An arginine on one of the target's helices lay in the middle of the site, with the heavy-chain loops of an antibody Fv gathered around it. The target was a type II toxin-antitoxin system HicA family toxin from a Chloroflexota bacterium. The structures and binding effects described here, however plausible, were computed and not measured.

Target sequence: MRSLNIQLSAEQVLDECRRRGLVVQRERELAGRTGSRHWHLRIPGRGGTLELSAWQGRVWVKVHPLRDGGWANDFARELSLIR

Starting Fv: VH: EVQLVESGGGLVQPGGSLRLSCAASGFRSSASIAHWVRQAPGKGLEWVASIVIIPLISSYADSVKGRFTISADTSKNTAYLQMNSLRAEDTAVYYCARDGRGPGLFALQYWGQGTLVTVSS VL: DIQMTQSPSSLSASVGDRVTITCRASQSISNYLAWYQQKPGKAPKLLIYSASSLQSGVPSRFSGSRSGTDFTLTISSLQPEDFATYYCQQYSRSTYTRLTFGQGTKVEIK

Backbone model:
Amino acid sequence: MRSLNIQLSAEQVLDECRRRGLVVQRERELAGRTGSRHWHLRIPGRGGTLELSAWQGRVWVKVHPLRDGGWANDFARELSLIR
Amino acid sequence: EVQLVESGGGLVQPGGSLRLSCAASGFRSSASIAHWVRQAPGKGLEWVASIVIIPLISSYADSVKGRFTISADTSKNTAYLQMNSLRAEDTAVYYCARDGRGPGLFALQYWGQGTLVTVSS
Amino acid sequence: DIQMTQSPSSLSASVGDRVTITCRASQSISNYLAWYQQKPGKAPKLLIYSASSLQSGVPSRFSGSRSGTDFTLTISSLQPEDFATYYCQQYSRSTYTRLTFGQGTKVEIK
Repeated sequence: MRSLNIQLSAEQVLDECRRRGLVVQRERELAGRTGSRHWHLRIPGRGGTLELSAWQGRVWVKVHPLRDGGWANDFARELSLIR
Repeated sequence: EVQLVESGGGLVQPGGSLRLSCAASGFRSSASIAHWVRQAPGKGLEWVASIVIIPLISSYADSVKGRFTISADTSKNTAYLQMNSLRAEDTAVYYCARDGRGPGLFALQYWGQGTLVTVSS
Repeated sequence: DIQMTQSPSSLSASVGDRVTITCRASQSISNYLAWYQQKPGKAPKLLIYSASSLQSGVPSRFSGSRSGTDFTLTISSLQPEDFATYYCQQYSRSTYTRLTFGQGTKVEIK
């Protein structure tokens, strides 16, 4: 999976996703990372999932290569450029 | 400074078509969402359509779905509203609007001057 | 769809009056609410974003507040240039939810 660090807080990323019309699904914490927060970001009716994670002050996104609809890579890059 | 300039309004008969344009200047980020908002004479504001570039998503009010198409040409920094099968109730001033700077500031900070569309026999 | 119920639809007031306009959202929209001022023949102008944040260049007599799904625009001392129509607008886009405006409040000179 491609992983990109994000300068925004998780809340800011979630706000941006909601503004753009993405469906945000809260997921269980990451295995081995107690206190982590994890979300799946999707566009209804389309393939592709962008995974958002926050842990210990770090925020990052991942794109699943086999399920990428193209939009997830483009959006991950957009998010990584916001400071 | 950001400027939005609408064009393409005019008088058209019911069943006709018009294409509105919204040229933006001073605005170069794909993070901005373009919107069309209309206002019938003496009435309130009504959201019509929005386009997100990345990811590419278009949204429409139920009253225009299937008749209007929003699009954008990023190389010209211009959004469009293609209006087909026009009805008398589509008569309004059409504004383009864009949200403001960066994350967390999503209100419609920028508005054009409006362009009048009159649908009348 | 999220409905925005704005009240009153109109009011008459004098210069110097305190004016309060309310909007109620039909479901939670967090603080994703804006207030606009519109004068005849002009485009709307953003006053308040994020429920309570004052837009740059807007006089401090304007303020916004939130209590749950109830939102309030207050003008602490009405000025002659404040006679206009005011709109609230939700921009919570949680699943292709439409942007929704309140029906407007016309503030007229008494």

Binder residues carry H: for the heavy chain or L: for the light, and target residues, such as that arginine, Arg19, have no prefix. Numbering is sequential along each chain. Each step was made on the template, meaning the best design up to that point.

Step 1 made H:Ile33Trp in CDR-H1, where the isoleucine had rested against Arg19. The prediction was a large regression from the template. No reliable bound arrangement emerged, so the new contacts were unknown. The indole was probably too bulky for the space beside Arg19, and the change was dropped.

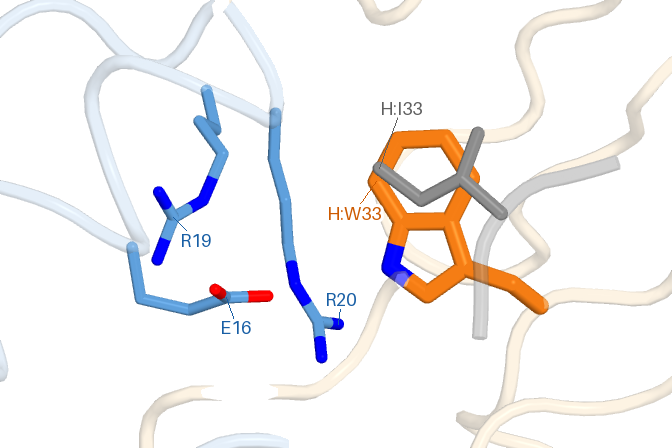
H:Ile33Trp, with the old side chain in gray, the new one in orange, and target residues Glu16, Arg19 and Arg20 in blue. Dashes in these pictures mark polar contacts in a single prediction; the description keeps to bonds found in a majority of the models.

Step 2 paired H:Ala31Glu with H:Pro55Leu. The CDR-H1 alanine had made a backbone hydrogen bond to Arg19, and the CDR-H2 proline had nestled against Arg20, Leu22, Ile43, Trp71 and Phe75. This binder was predicted to be a far weaker hit than the template, and it could not be placed with confidence. Leucine may have reshaped the turn over that largely hydrophobic patch, or glutamate may have been repelled by nearby acidic residues.

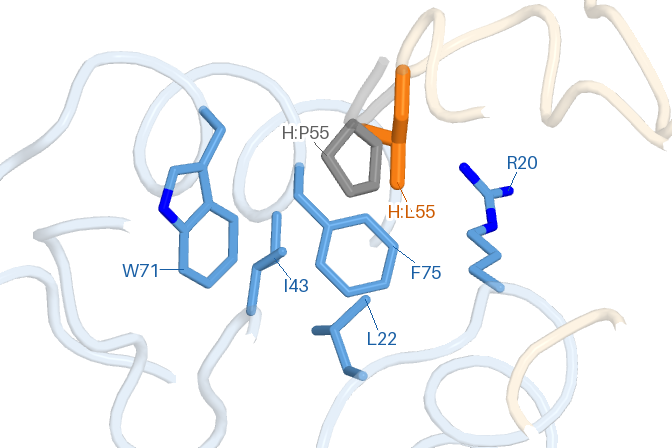
H:Pro55Leu, laid onto the template's pose, with Arg20, Leu22, Ile43, Trp71 and Phe75.

Step 3 combined H:Ala31Gly, at the backbone link to Arg19, with H:Ile57Phe, at a CDR-H2 residue that had leaned on Ile43. With these changes, predicted binding got much worse. The complex was too uncertain to inspect. Glycine could have loosened CDR-H1, and a rigid phenyl ring could have fitted poorly beside Ile43, but the effects were not separated.

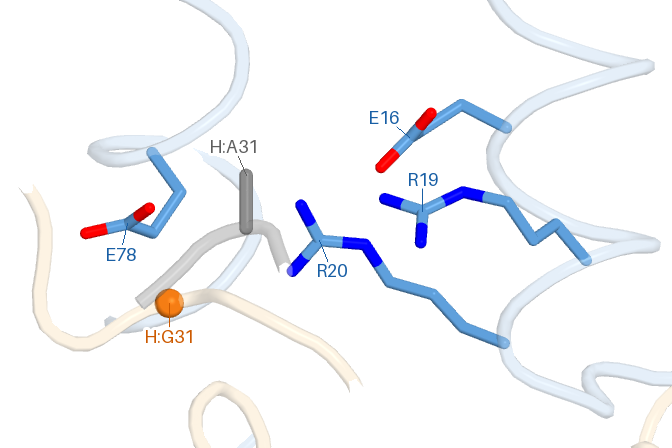
H:Ala31Gly, laid onto the template's pose, with Glu16, Arg19, Arg20 and Glu78.

Step 4 joined H:Pro55Leu, over the hydrophobic patch, to H:Phe106Gln in CDR-H3, where the ring had lain against Asp15 and Arg19. The pair sharply weakened modelled binding and left no dependable pose. Glutamine gave up a flat aromatic face of the kind that suits arginine. The proline change, shared with step 2, was also suspect, although it was never tested alone.

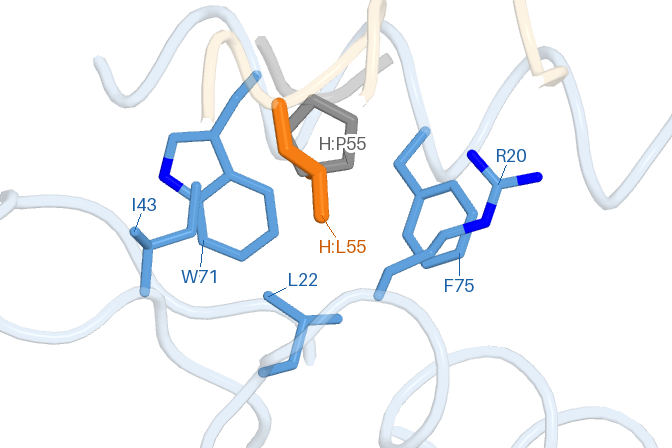
H:Pro55Leu among Arg20, Leu22, Ile43, Trp71 and Phe75.

Step 5 made H:Ala31Ser, adding a hydroxyl to the residue whose backbone bonded to Arg19. The computed result was an improvement on the template. Serine kept that hydrogen bond, while elsewhere H:Arg28 gained a salt bridge with Glu78 and L:Tyr96 lost contact with Pro44. A small polar side chain may have settled CDR-H1 more favorably against this charged surface. The variant became the template.

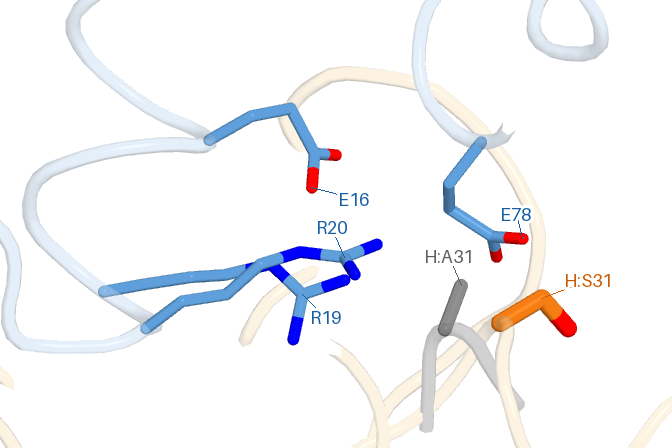
H:Ala31Ser with Glu16, Arg19, Arg20 and Glu78.

Step 6 introduced H:Ser32Tyr and H:Gly104Lys. The CDR-H1 serine had only grazed Arg19, and the CDR-H3 glycine had made no lasting target contact. This binder came out as a far weaker predicted hit, with no trustworthy placement. The old contacts did not explain the loss, though either loop may have needed a small residue to hold its shape.

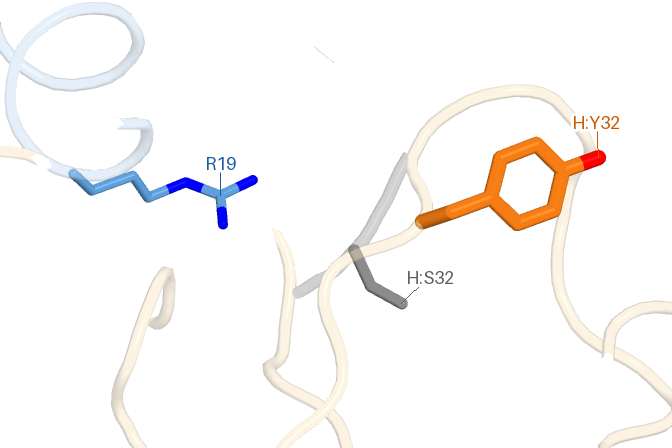
H:Ser32Tyr, laid onto the template's pose, with Arg19.

Step 7 made H:Val52Ser, at a CDR-H2 residue lying against Arg20, and H:Gly100Ser, at a CDR-H3 position without a steady partner on the target. Here predicted binding got better. H:Ser52 still met Arg20 and H:Ser100 stayed unengaged, while H:Ile54 lost contact with Phe75 and H:Pro55 with Arg20. These contacts did not account for the gain. A smaller, polar neighbor may have suited Arg20, or H:Ser100 may have steadied its loop. Both changes were carried forward.

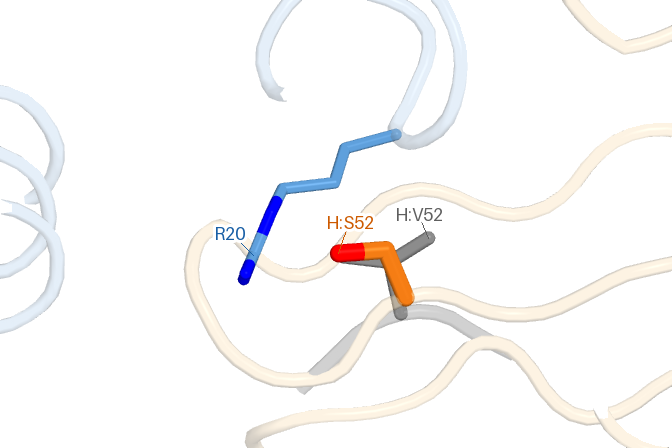
H:Val52Ser beside Arg20.

Step 8 combined H:Ser30Arg with H:Ser52Asp. The first serine, in CDR-H1, had brushed Arg20 and Glu78, and the second had sat against Arg20. The changes greatly weakened computed binding, and no convincing complex formed. Each new charge had an opposite charge nearby, but arginine at H:30 may also have repelled Arg20, and aspartate at H:52 may have shed water without reaching a good salt bridge.

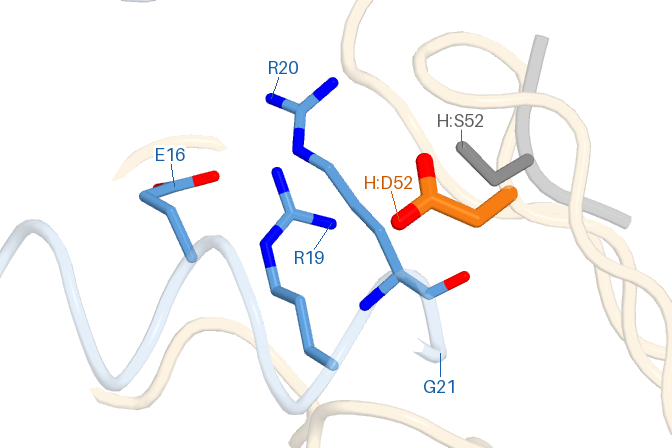
H:Ser52Asp, laid onto the template's pose, with Glu16, Arg19, Arg20 and Gly21.

Step 9 made H:Gly102Arg and H:Leu105Val, at CDR-H3 positions that had not consistently touched the target. The prediction was essentially no change from the template. Neither new side chain found a steady partner, which suggested that these positions had room to vary. The template was kept.

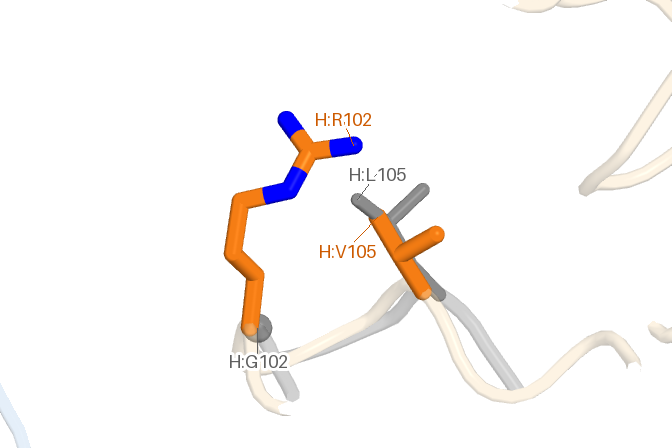
H:Leu105Val and H:Gly102Arg, with no target residue near enough to be drawn.

Step 10 paired H:Asp99Gln with L:Tyr96Phe. The CDR-H3 aspartate had formed a salt bridge with Arg19, and the CDR-L3 tyrosine had covered Gly21. The resulting binder was a much weaker hit in the model. Glutamine scarcely reached Arg19 and phenylalanine held no steady contact, although H:Ile54 regained Phe75. Loss of the salt bridge was the likelier cause, since a neutral amide cannot offset arginine's charge, but the light-chain change could have contributed.

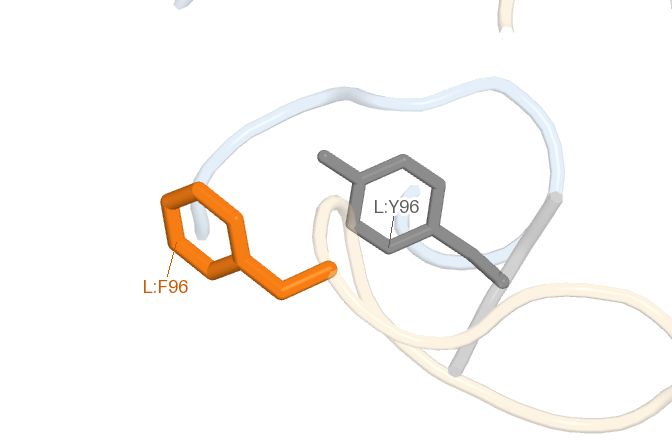
L:Tyr96Phe, with the template laid onto the variant's pose and no target residue near enough to be drawn.

Step 11 introduced L:Tyr32Leu and L:Arg93Leu. The CDR-L1 tyrosine had hydrogen-bonded to Asp15, and the CDR-L3 arginine had lain alongside Arg18. With the leucines in place, predicted binding got far worse, and the pose became uncertain. Leucine's side chain could not supply the bond to Asp15, and wholly nonpolar groups were probably a poor match for this charged stretch of helix.

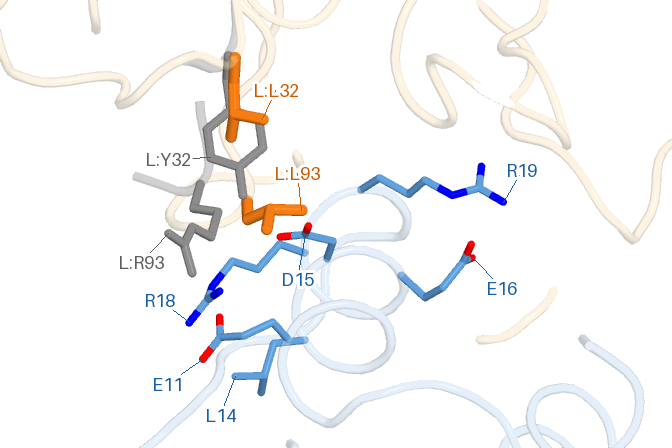
L:Arg93Leu and L:Tyr32Leu, laid onto the template's pose, with Glu11, Leu14, Asp15, Glu16, Arg18 and Arg19.

Step 12 made H:Ile57Trp and H:Asp99Glu. The isoleucine had by then been touching Gly21, Leu22 and Ile43, while the aspartate paired with Arg19. Together the changes severely weakened modelled binding, leaving no interface reliable enough to read. Tryptophan may have overfilled the space by Ile43. Glutamate kept the negative charge, but its extra methylene may have misplaced the carboxylate.

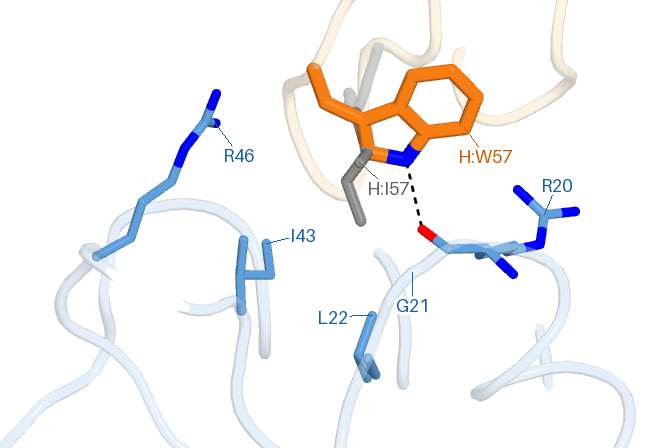
H:Ile57Trp with Arg20, Gly21, Leu22, Ile43 and Arg46.

Step 13 made H:Asp99Arg alone, reversing the charge on the salt-bridge partner of Arg19. The computed outcome was a steep regression from the template. The binder found no well-defined position, probably because attraction to Arg19 had become repulsion. Taken with the glutamine and glutamate variants, this pointed toward a short acidic side chain, though only the reversal was tested in isolation.

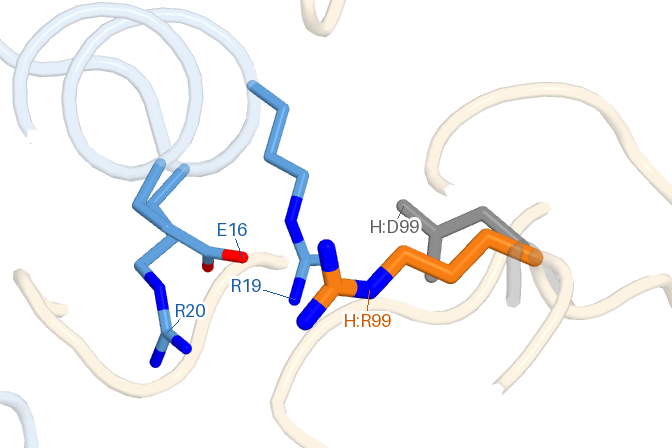
H:Asp99Arg, laid onto the template's pose, with Glu16, Arg19 and Arg20.

Step 14 made L:Thr97Ile in CDR-L3, where threonine had lightly touched Arg20 and Gly21. This binder was predicted to be a weaker hit than the template. Yet isoleucine pressed more fully against both residues, H:Leu105 reached Asp15, H:Phe106 reached Arg18, and L:Tyr91 gained a hydrogen bond to the backbone of Arg19. The added contacts left the decline unexplained, though the threonine hydroxyl may have supported the loop. Threonine was retained.

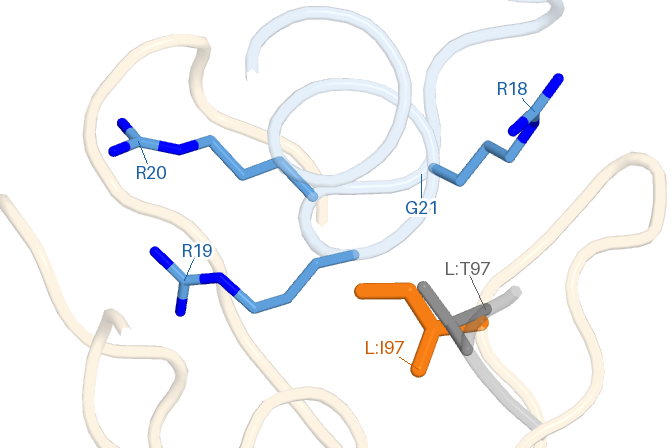
L:Thr97Ile with Arg18, Arg19, Arg20 and Gly21.

Step 15 combined L:Arg93His with L:Tyr96Gly, at CDR-L3 residues that had rested on Arg18 and Gly21 respectively. For this pair, predicted binding got better. Histidine lay against both Arg18 and Arg19, while glycine made no lasting contact. A mostly neutral ring may have eased repulsion beside the target's arginines, or glycine may have let the loop relax. Neither change could be credited alone, and both entered the template.

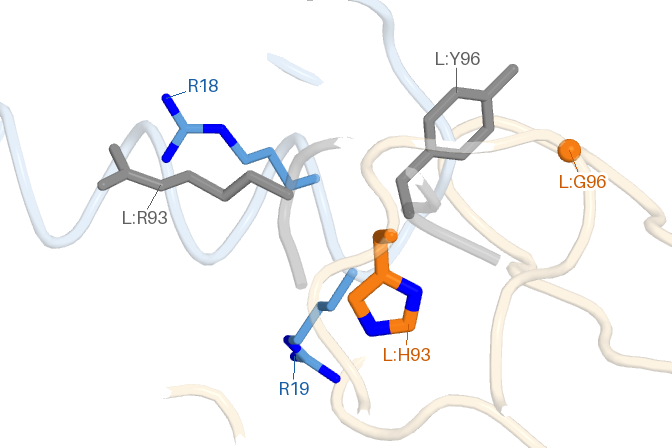
L:Arg93His and L:Tyr96Gly with Arg18 and Arg19, the earlier binder laid onto the variant's pose.

Step 16 made H:Ile33Val and H:Ser52Thr. The isoleucine had spanned Arg19 and Arg20, and the serine had adjoined Arg20. These changes greatly weakened predicted binding. The pose shifted, leaving valine only skimming Arg20 and Glu78, and threonine only skimming Arg20. H:Ser31 lost its backbone bond to Arg19, H:Ile54 traded Glu78 for Trp71, H:Pro55 traded Trp71 for Arg20, and H:Ile57 picked up Arg20. Removing a carbon at one position and adding one at the other apparently upset a close fit around the arginines.

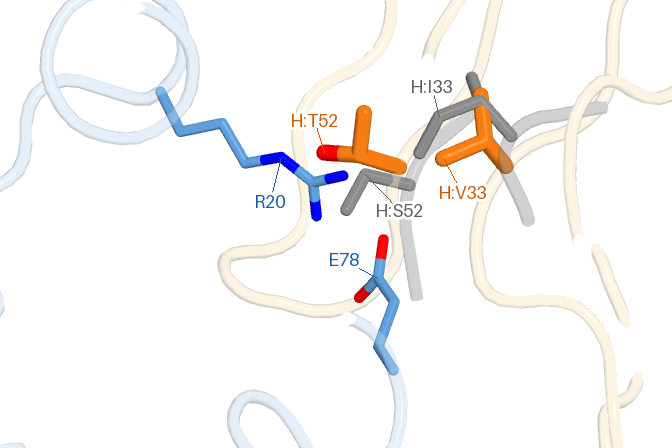
H:Ile33Val and H:Ser52Thr with Arg20 and Glu78, the template laid onto the variant's pose.

Step 17 paired H:Pro55Trp with L:Tyr32Gln. The proline had sat among Leu22, Ile43, Trp71 and Phe75, and the tyrosine had both leaned on Asp15 and hydrogen-bonded to it. The prediction was a large regression from the template, with no credible bound structure. Tryptophan may have been too large for the proline's niche, and glutamine may have lacked the reach and flat surface of tyrosine.

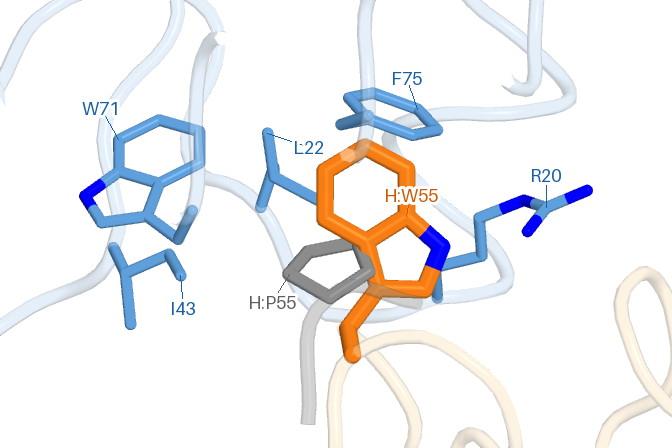
H:Pro55Trp, laid onto the template's pose, with Arg20, Leu22, Ile43, Trp71 and Phe75.

The best design overall was the template from step 15, which carried H:Ala31Ser, H:Val52Ser, H:Gly100Ser, L:Arg93His and L:Tyr96Gly. It was predicted to bind far better than the starting Fv, and its interface was modelled with confidence.

Final Fv: VH: EVQLVESGGGLVQPGGSLRLSCAASGFRSSSSIAHWVRQAPGKGLEWVASISIIPLISSYADSVKGRFTISADTSKNTAYLQMNSLRAEDTAVYYCARDSRGPGLFALQYWGQGTLVTVSS VL: DIQMTQSPSSLSASVGDRVTITCRASQSISNYLAWYQQKPGKAPKLLIYSASSLQSGVPSRFSGSRSGTDFTLTISSLQPEDFATYYCQQYSHSTGTRLTFGQGTKVEIK

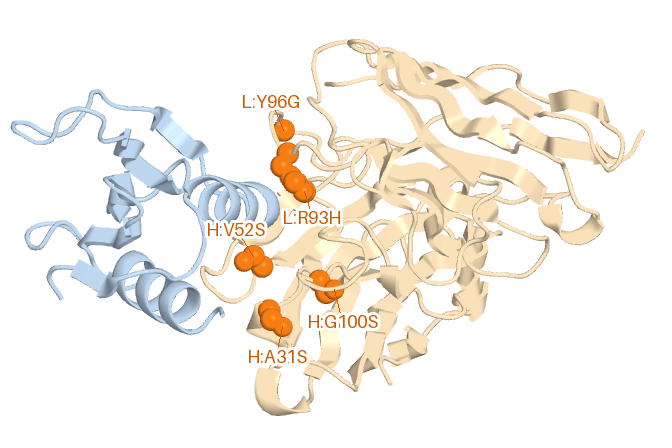
The whole final complex, with the target in pale blue, the binder in pale orange, and side chains that differ from the start as orange spheres.

The predictions favored a binder fitted closely around Arg19 and Arg20. Arg19 was held by a short acid at H:99, an aromatic ring at H:106, isoleucine at H:33, histidine at L:93 and the backbone of H:31, where serine did better than alanine. Arg20 lay against H:Ile33 and a small serine at H:52, with backbone hydrogen bonds from H:Ser30 and H:Ile54. The hydrophobic patch of Leu22, Ile43, Trp71 and Phe75 was covered by the modest nonpolar side chains of H:Ile54, H:Pro55 and H:Ile57. Around this core, the target's acids met complementary partners: Asp15 with L:Tyr32, Glu16 with H:Arg101, and Glu78 with H:Arg28.

The clearest things to avoid, each tested alone, were tryptophan at H:33, arginine at H:99 and, less severely, isoleucine at L:97. Paired changes argued more tentatively against replacing H:Pro55, H:Phe106 or L:Tyr32, or putting an aromatic ring at H:57. On the whole, the predictions favored small or polar replacements beside an intact core, and extra bulk or extra contact did not by itself improve a design.